# Shaping a minibinder against RNA polymerase subunit omega

The target is the omega subunit of DNA-directed RNA polymerase from Verrucomicrobiota, or possibly one domain of it. The site is a mostly helical surface, with a hydrophobic patch bordered by polar and charged side chains.

Target sequence: MKSDLVEKASEVVSDPLVLINMVSKRVRQLNSGRSPLIPTVPSMGAADIALQEIIEGKIRLTGEPING

Starting binder, 91 residues: SRPKRIILLIARMMKTTVKRYKGVPRRGEIRSIINQLHSLAIEFLKKPDTDQELVRQQFSLLNRLEKIAEKYGLAEMEIIVDVYKYVLRRA

Predicted starting complex, target first:
Amino acid sequence: MKSDLVEKASEVVSDPLVLINMVSKRVRQLNSGRSPLIPTVPSMGAADIALQEIIEGKIRLTGEPING
Amino acid sequence: SRPKRIILLIARMMKTTVKRYKGVPRRGEIRSIINQLHSLAIEFLKKPDTDQELVRQQFSLLNRLEKIAEKYGLAEMEIIVDVYKYVLRRA
């Protein structure tokens, strides 16, 4: 499952180091209680949510939500 | 090569990430796998061609680490492993 999300997210953020940093920061935000920017289902982990948010263009390259 | 340099940097990010894990079961095993990955990434970068045995060894360690990370819900490590595998497949 995650390999499909990584492939799709890599099409949006082509630098793998930038992608890791974006996801890592967003995962820490989600784990600290920040709300997801997308609809979620219980089977989604924080990494899945963060990757999908990036795919949908809702996360800045810095890892911050765009609506901030 | 650029993919090999990226892989070494990803291995370094894994080392930083594991420092944040306190009280995680099997932390010593996680750290050992990451240290081995870092050493293999250095060897992989030194060679001008792609050494398929080094590729196989890195995938083997990444698969072990993936299972541990999934079992204990280490979301950040899961992503770093997935990205490492993505880059390695293209190296």

The starting binder laid helices 1 and 4 against the patch around target P16, L17 and I20. All structures and outcomes here were predicted computationally, and none was measured. Each variant was built from, and compared with, the best design so far, called the reference.

## I79P

Binder I79, in helix 4, rested against target V23, A47 and L51. With proline there, the variant ranked far lower than the start. The binder shifted, P79 met target S24 and V27, and binder E76 lost its hydrogen bond to S24. Proline's constrained backbone may have reseated the helix unfavorably in this sequence.

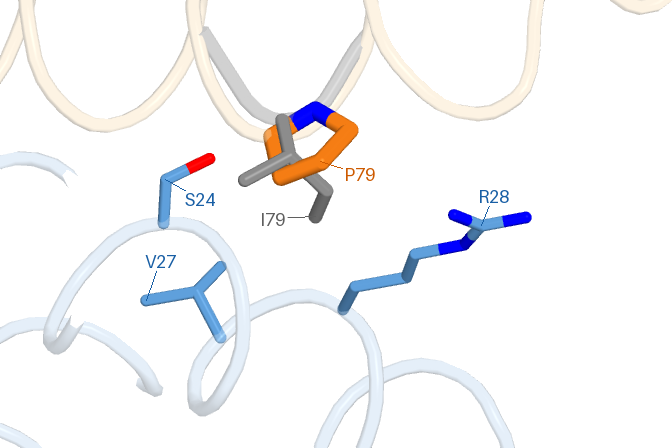
I79P near target S24, V27 and R28, with the old binder laid onto the new pose (old side chain gray, new orange, target residues blue). The close-ups each come from a single predicted structure, whose polar contacts are dashed; only those that persist from model to model count as bonds in the text.

## I6T/L9T

In helix 1, binder I6 touched target P16 and L17, and binder L9 touched L17. The double threonine variant scored above the start and became the reference. Both smaller, more polar side chains kept the same partners, so the contacts explain neither the gain nor which mutation supplied it.

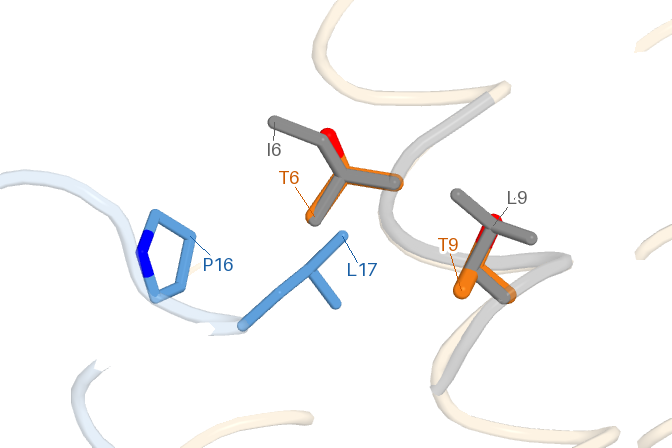
I6T/L9T beside target P16 and L17.

## I79M/V87F

Binder I79 now contacted target V23 and L51, while V87, farther along helix 4, met target P16. Mutating both put the variant far below the reference. M79 spread across target M1, I20, V23, S24 and A47. F87 kept target P16, but binder V83 lost it. Crowding is plausible, though either mutation could be responsible.

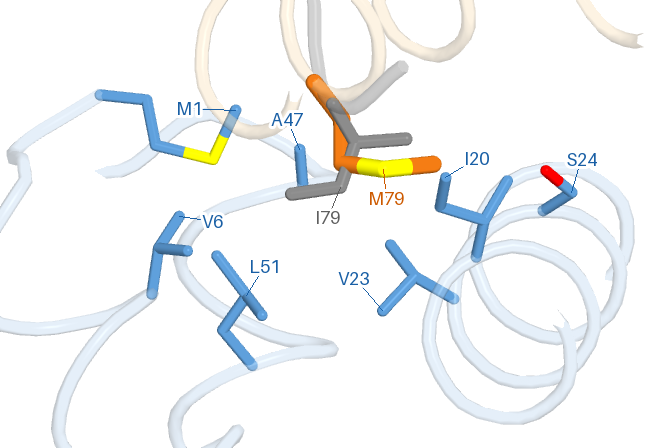
I79M among target M1, I20, V23, S24 and A47.

## E76S/I79F

Binder E76, in helix 4, formed a hydrogen bond with target S24 and a salt bridge with R28, while binder I79 lay against target V23 and L51. This pair ranked lower. F79 reached more hydrophobic surface, but S76 only grazed target S24 and V27. Losing the charge pairing may have outweighed the added packing.

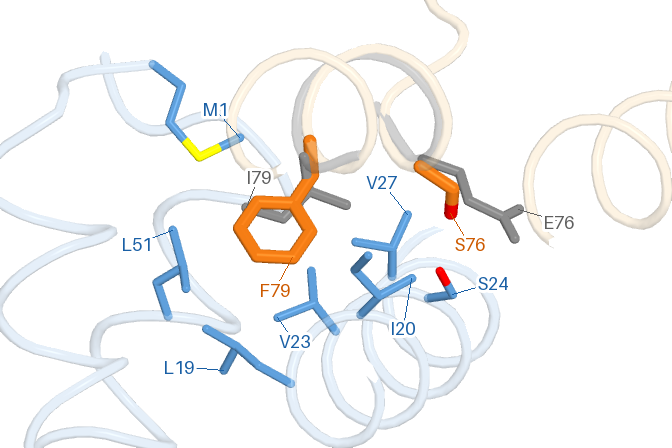
E76S/I79F near target I20, V23, S24 and V27.

## V83M

Binder V83 projected from helix 4 onto target P16 and I20. Methionine scored below the reference. It kept both partners and added target L19, so perhaps a long, flexible chain fitted less well than a compact, branched one.

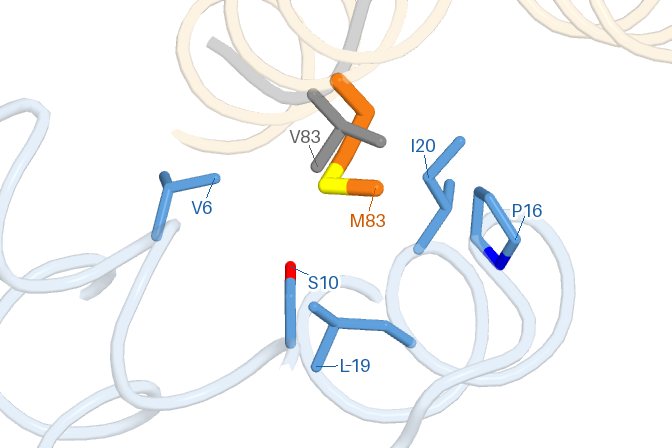
V83M facing target P16, L19 and I20.

## V83I

Isoleucine added a single carbon to binder V83, the neighbor of target P16 and I20. The ranking hardly moved, and valine stayed. I83 held target I20 and traded P16 for V6 and L19, apparently an even exchange.

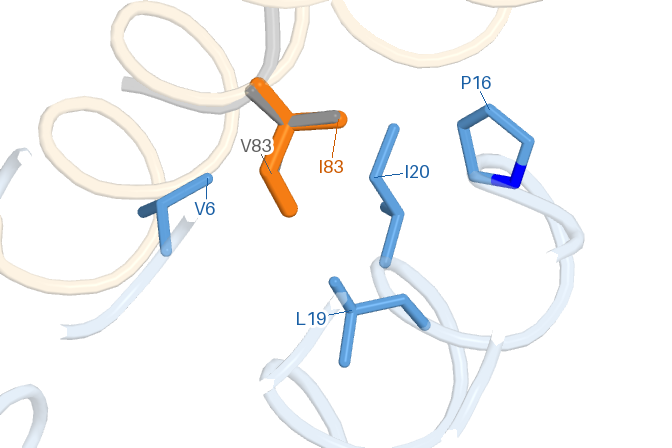
V83I with target V6, P16, L19 and I20.

## E76P/D82T

These helix 4 mutations replaced binder E76, partner of target S24 and R28, and binder D82, which touched target V6. The variant ranked far lower, and no reliable pose emerged. Proline removes both the negative charge and a backbone hydrogen bond donor, but its effect could not be separated from that of D82T.

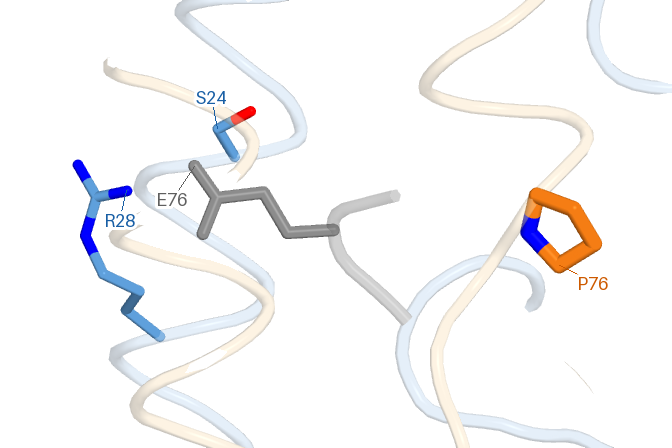
E76P near target S24 and R28, with the variant laid onto the earlier pose.

## I79L

Binder I79, against target V23 and L51, was swapped for its isomer leucine. The variant scored about level with the reference and was not kept. L79 retained target V23 and exchanged L51 for I20, probably giving comparable hydrophobic packing.

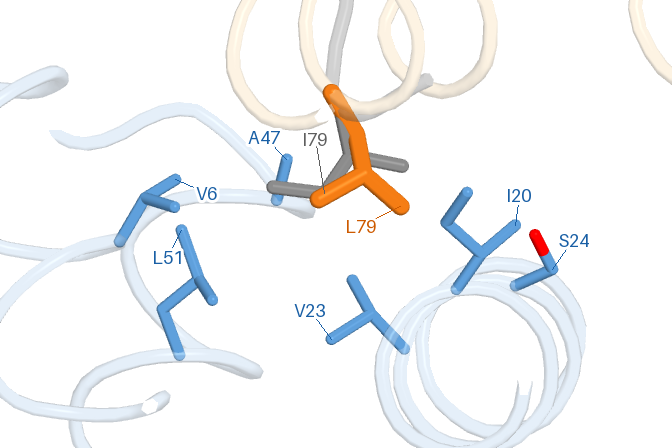
I79L among target I20, V23 and L51.

## I79P alongside T6 and T9

Proline again replaced binder I79, which touched target V23 and L51, this time with both helix 1 threonines present. The variant ranked higher and became the reference. P79 sat against target V23 and A47, while binder E76 left target S24 and leaned on R28.

The same mutation had ranked far lower in the starting design. The threonines may have allowed a seating that accommodated the ring, although the contacts do not show how.

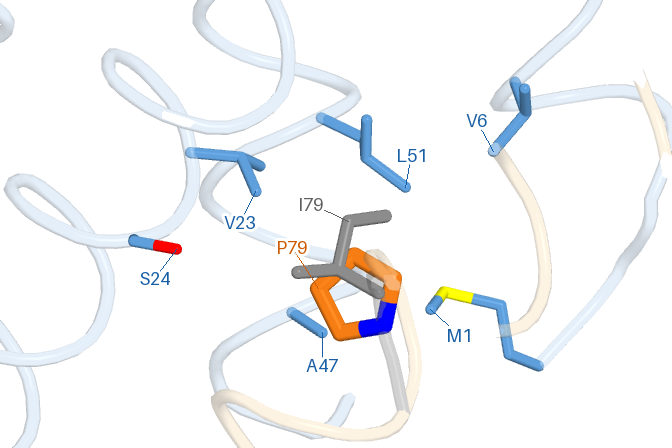
I79P near target V23, S24, A47 and L51.

## V83F

In the new reference, binder V83 contacted target V6, P16 and I20. Phenylalanine there ranked lower. The binder took a different pose, with F83 on target V6 and I20 but off P16, suggesting that the ring was too bulky.

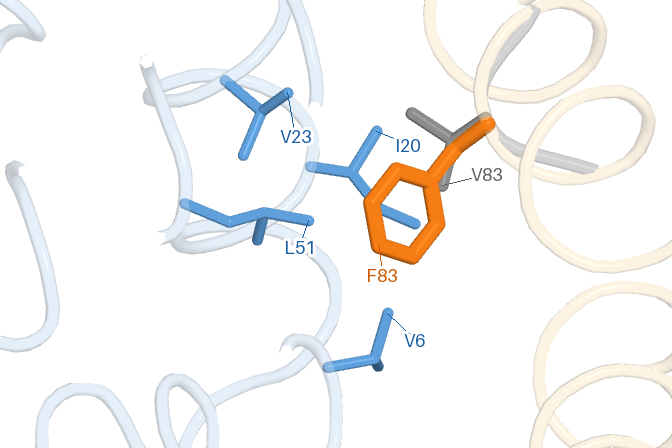
V83F near target V6 and I20, with the old binder laid onto the new pose.

## V83I alongside P79

Binder V83, still on target V6, P16 and I20, was changed to isoleucine with P79 in place. This variant scored above the reference and replaced it. I83 kept all those partners and added target L19, and binder E76 regained contact with target S24. Earlier, isoleucine had reached L19 while giving up P16, and holding both may have made the difference.

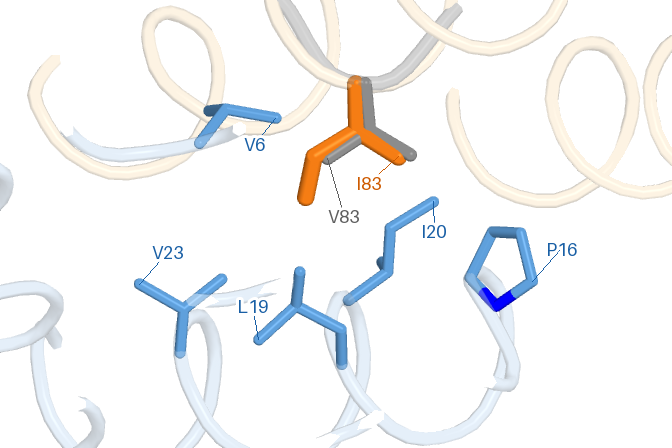
V83I amid target V6, P16, L19 and I20.

## V87Y

Tyrosine replaced binder V87, whose partner was target P16. The result fell far below the reference. Y87 still touched P16, but binder I83 lost that contact and binder Y86 lost target S10. The large ring probably displaced its neighbors, echoing the variant that carried V87F.

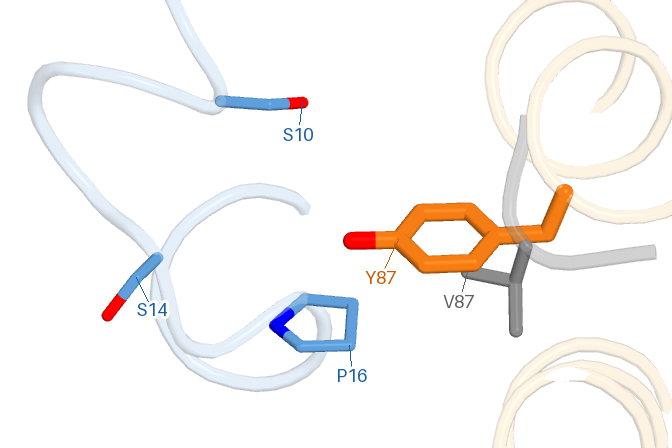
V87Y beside target S10, S14 and P16.

## T9G

Glycine removed the side chain of binder T9, which lay against target L17. The ranking was essentially unchanged, so threonine remained. G9 scarcely reached L17, but binder M13 picked up target L17 and N21, possibly compensating.

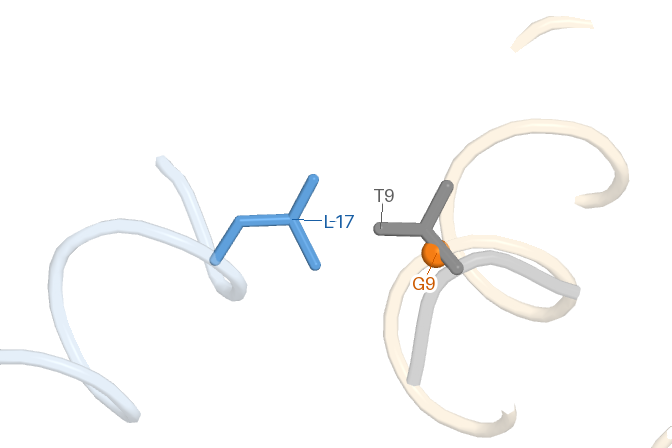
T9G next to target L17.

## I83L/V87N

Binder I83 spanned target V6, P16, L19 and I20, and binder V87 shared P16. The double mutation scored far below the reference. L83 kept only target L19 and I20, N87 made no lasting contact, and binder T6 and T9 both lost target L17. Uncovering P16 was a likely cost, though neither mutation was tested alone.

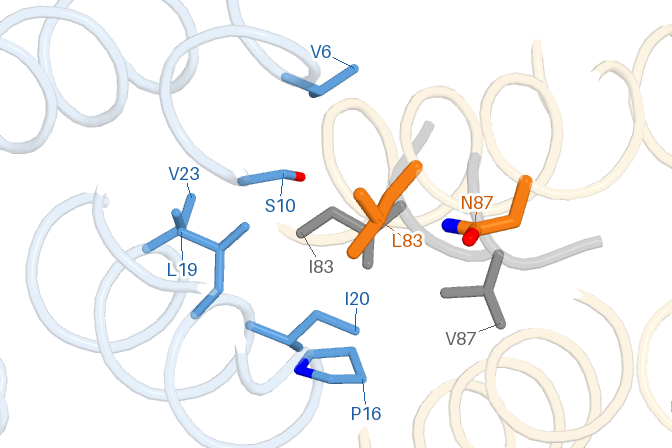
I83L/V87N near target V6, P16, L19 and I20.

## K71E

Binder K71, in helix 3, had no consistent contact with the target. Reversing its charge produced a near tie, and lysine was retained. E71 also stayed clear of the target, presumably why it mattered so little.

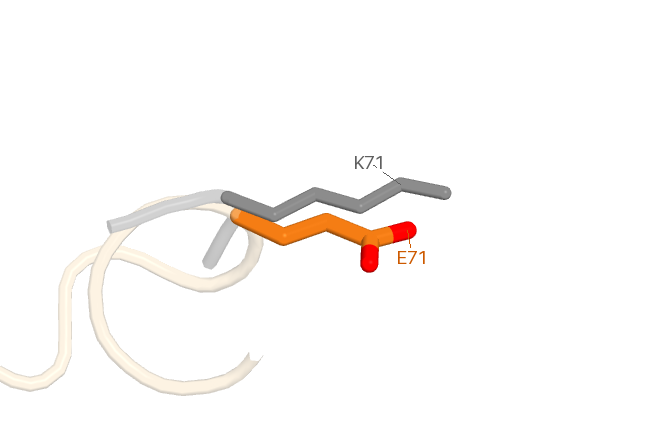
K71E, with no target residue close enough to draw.

## E76R/I80L

Binder E76 touched target S24 and paired with R28, while binder I80, also in helix 4, met target I20. Together these mutations ranked far lower. L80 kept its partner, but R76 put a positive charge beside target R28, and binder P79 lost target A47. Repulsion in place of a salt bridge is the likely cause, though I80L may have contributed.

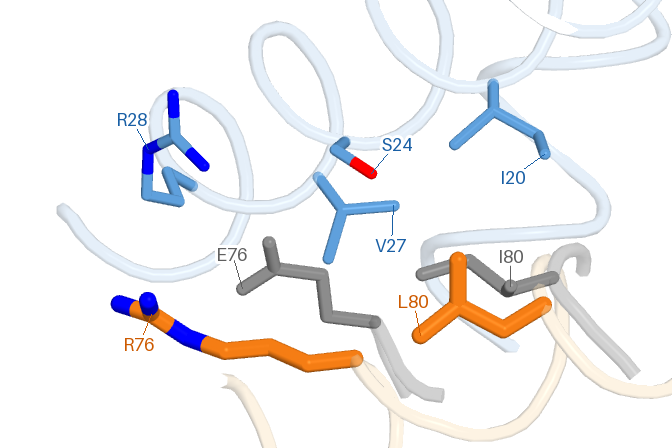
E76R/I80L facing target I20, S24, V27 and R28.

## I83A

Alanine cut binder I83, which covered target V6, P16, L19 and I20, back to a methyl group. The variant scored far below the reference and could not be placed on the target with confidence. A methyl was probably too small to anchor the helix.

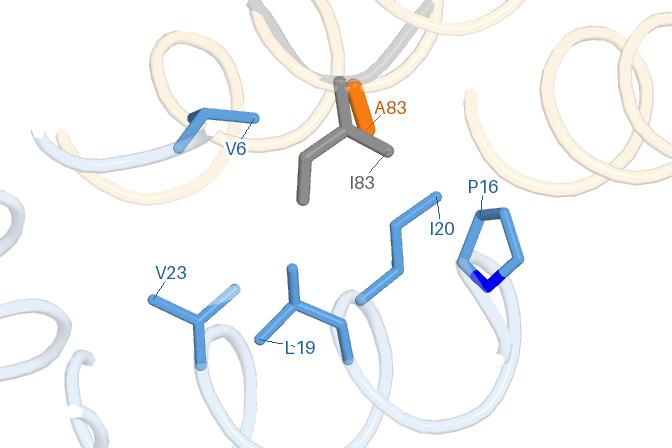
I83A near target V6, P16, L19 and I20, with the variant laid onto the earlier pose.

## D82A

Binder D82 only brushed target M1 and V6. With alanine there, the variant ranked higher and became the reference. A82 settled against target V6, and binder P79 gained target M1. Alanine favors helices, and it likely suited this nonpolar edge better than a carboxylate did.

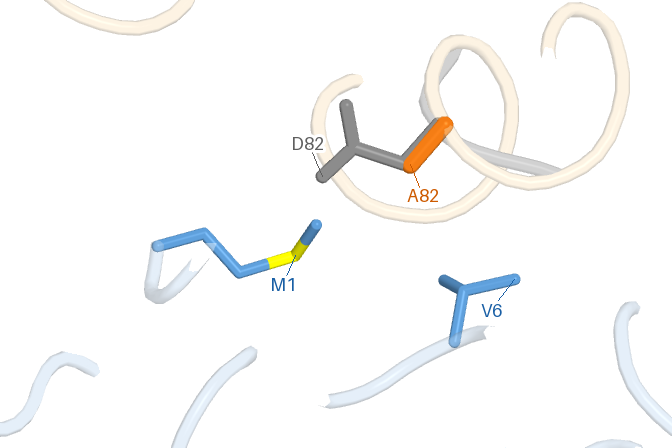
D82A beside target M1 and V6.

## I6T/L9T/I79P/D82A/V83I

The best design carried these five mutations. It ranked far higher than the start, and its interface was predicted with confidence.

Final sequence: SRPKRTILTIARMMKTTVKRYKGVPRRGEIRSIINQLHSLAIEFLKKPDTDQELVRQQFSLLNRLEKIAEKYGLAEMEPIVAIYKYVLRRA

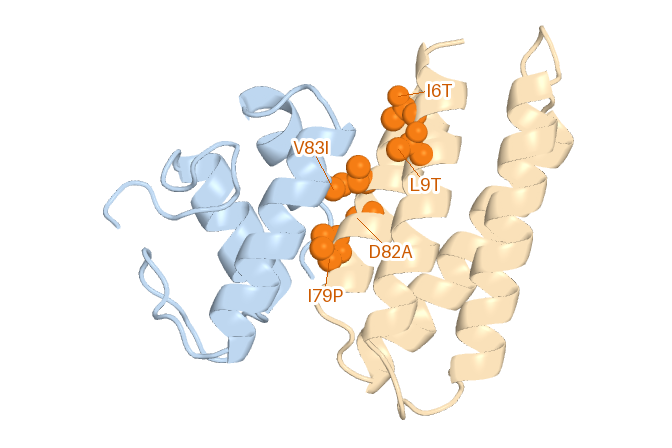
The final complex, with the target pale blue, the binder pale orange and side chains that differ from the start as orange spheres.

## What this target wants

The predictions favor a compact hydrophobic face on binder helix 4. Position 83 did best as isoleucine, covering target V6, P16, L19 and I20, while alanine, methionine and phenylalanine all lost ground. Position 82 preferred alanine to aspartate. At 87, valine on target P16 is the choice to keep, since variants with an aromatic ring or asparagine ranked far lower, though only tyrosine was tested alone.

Binder I10, M13 and I80 also covered target I20, and binder Y86 lay across target V6, E7 and S10, but their individual importance was not tested. Near target L17, threonines sufficed at binder positions 6 and 9.

At the charged edge, the predictions favor glutamate at binder position 76, opposite target R28. Every variant replacing it ranked lower, although each carried a second mutation.

Two preferences depended on context: proline at 79 helped only with the threonines present, and isoleucine at 83 only after that proline. Overall, the predictions favor keeping target P16 and I20 covered with snug aliphatic side chains, avoiding bulky rings at binder positions 83 and 87, and adding no further positive charge near target R28.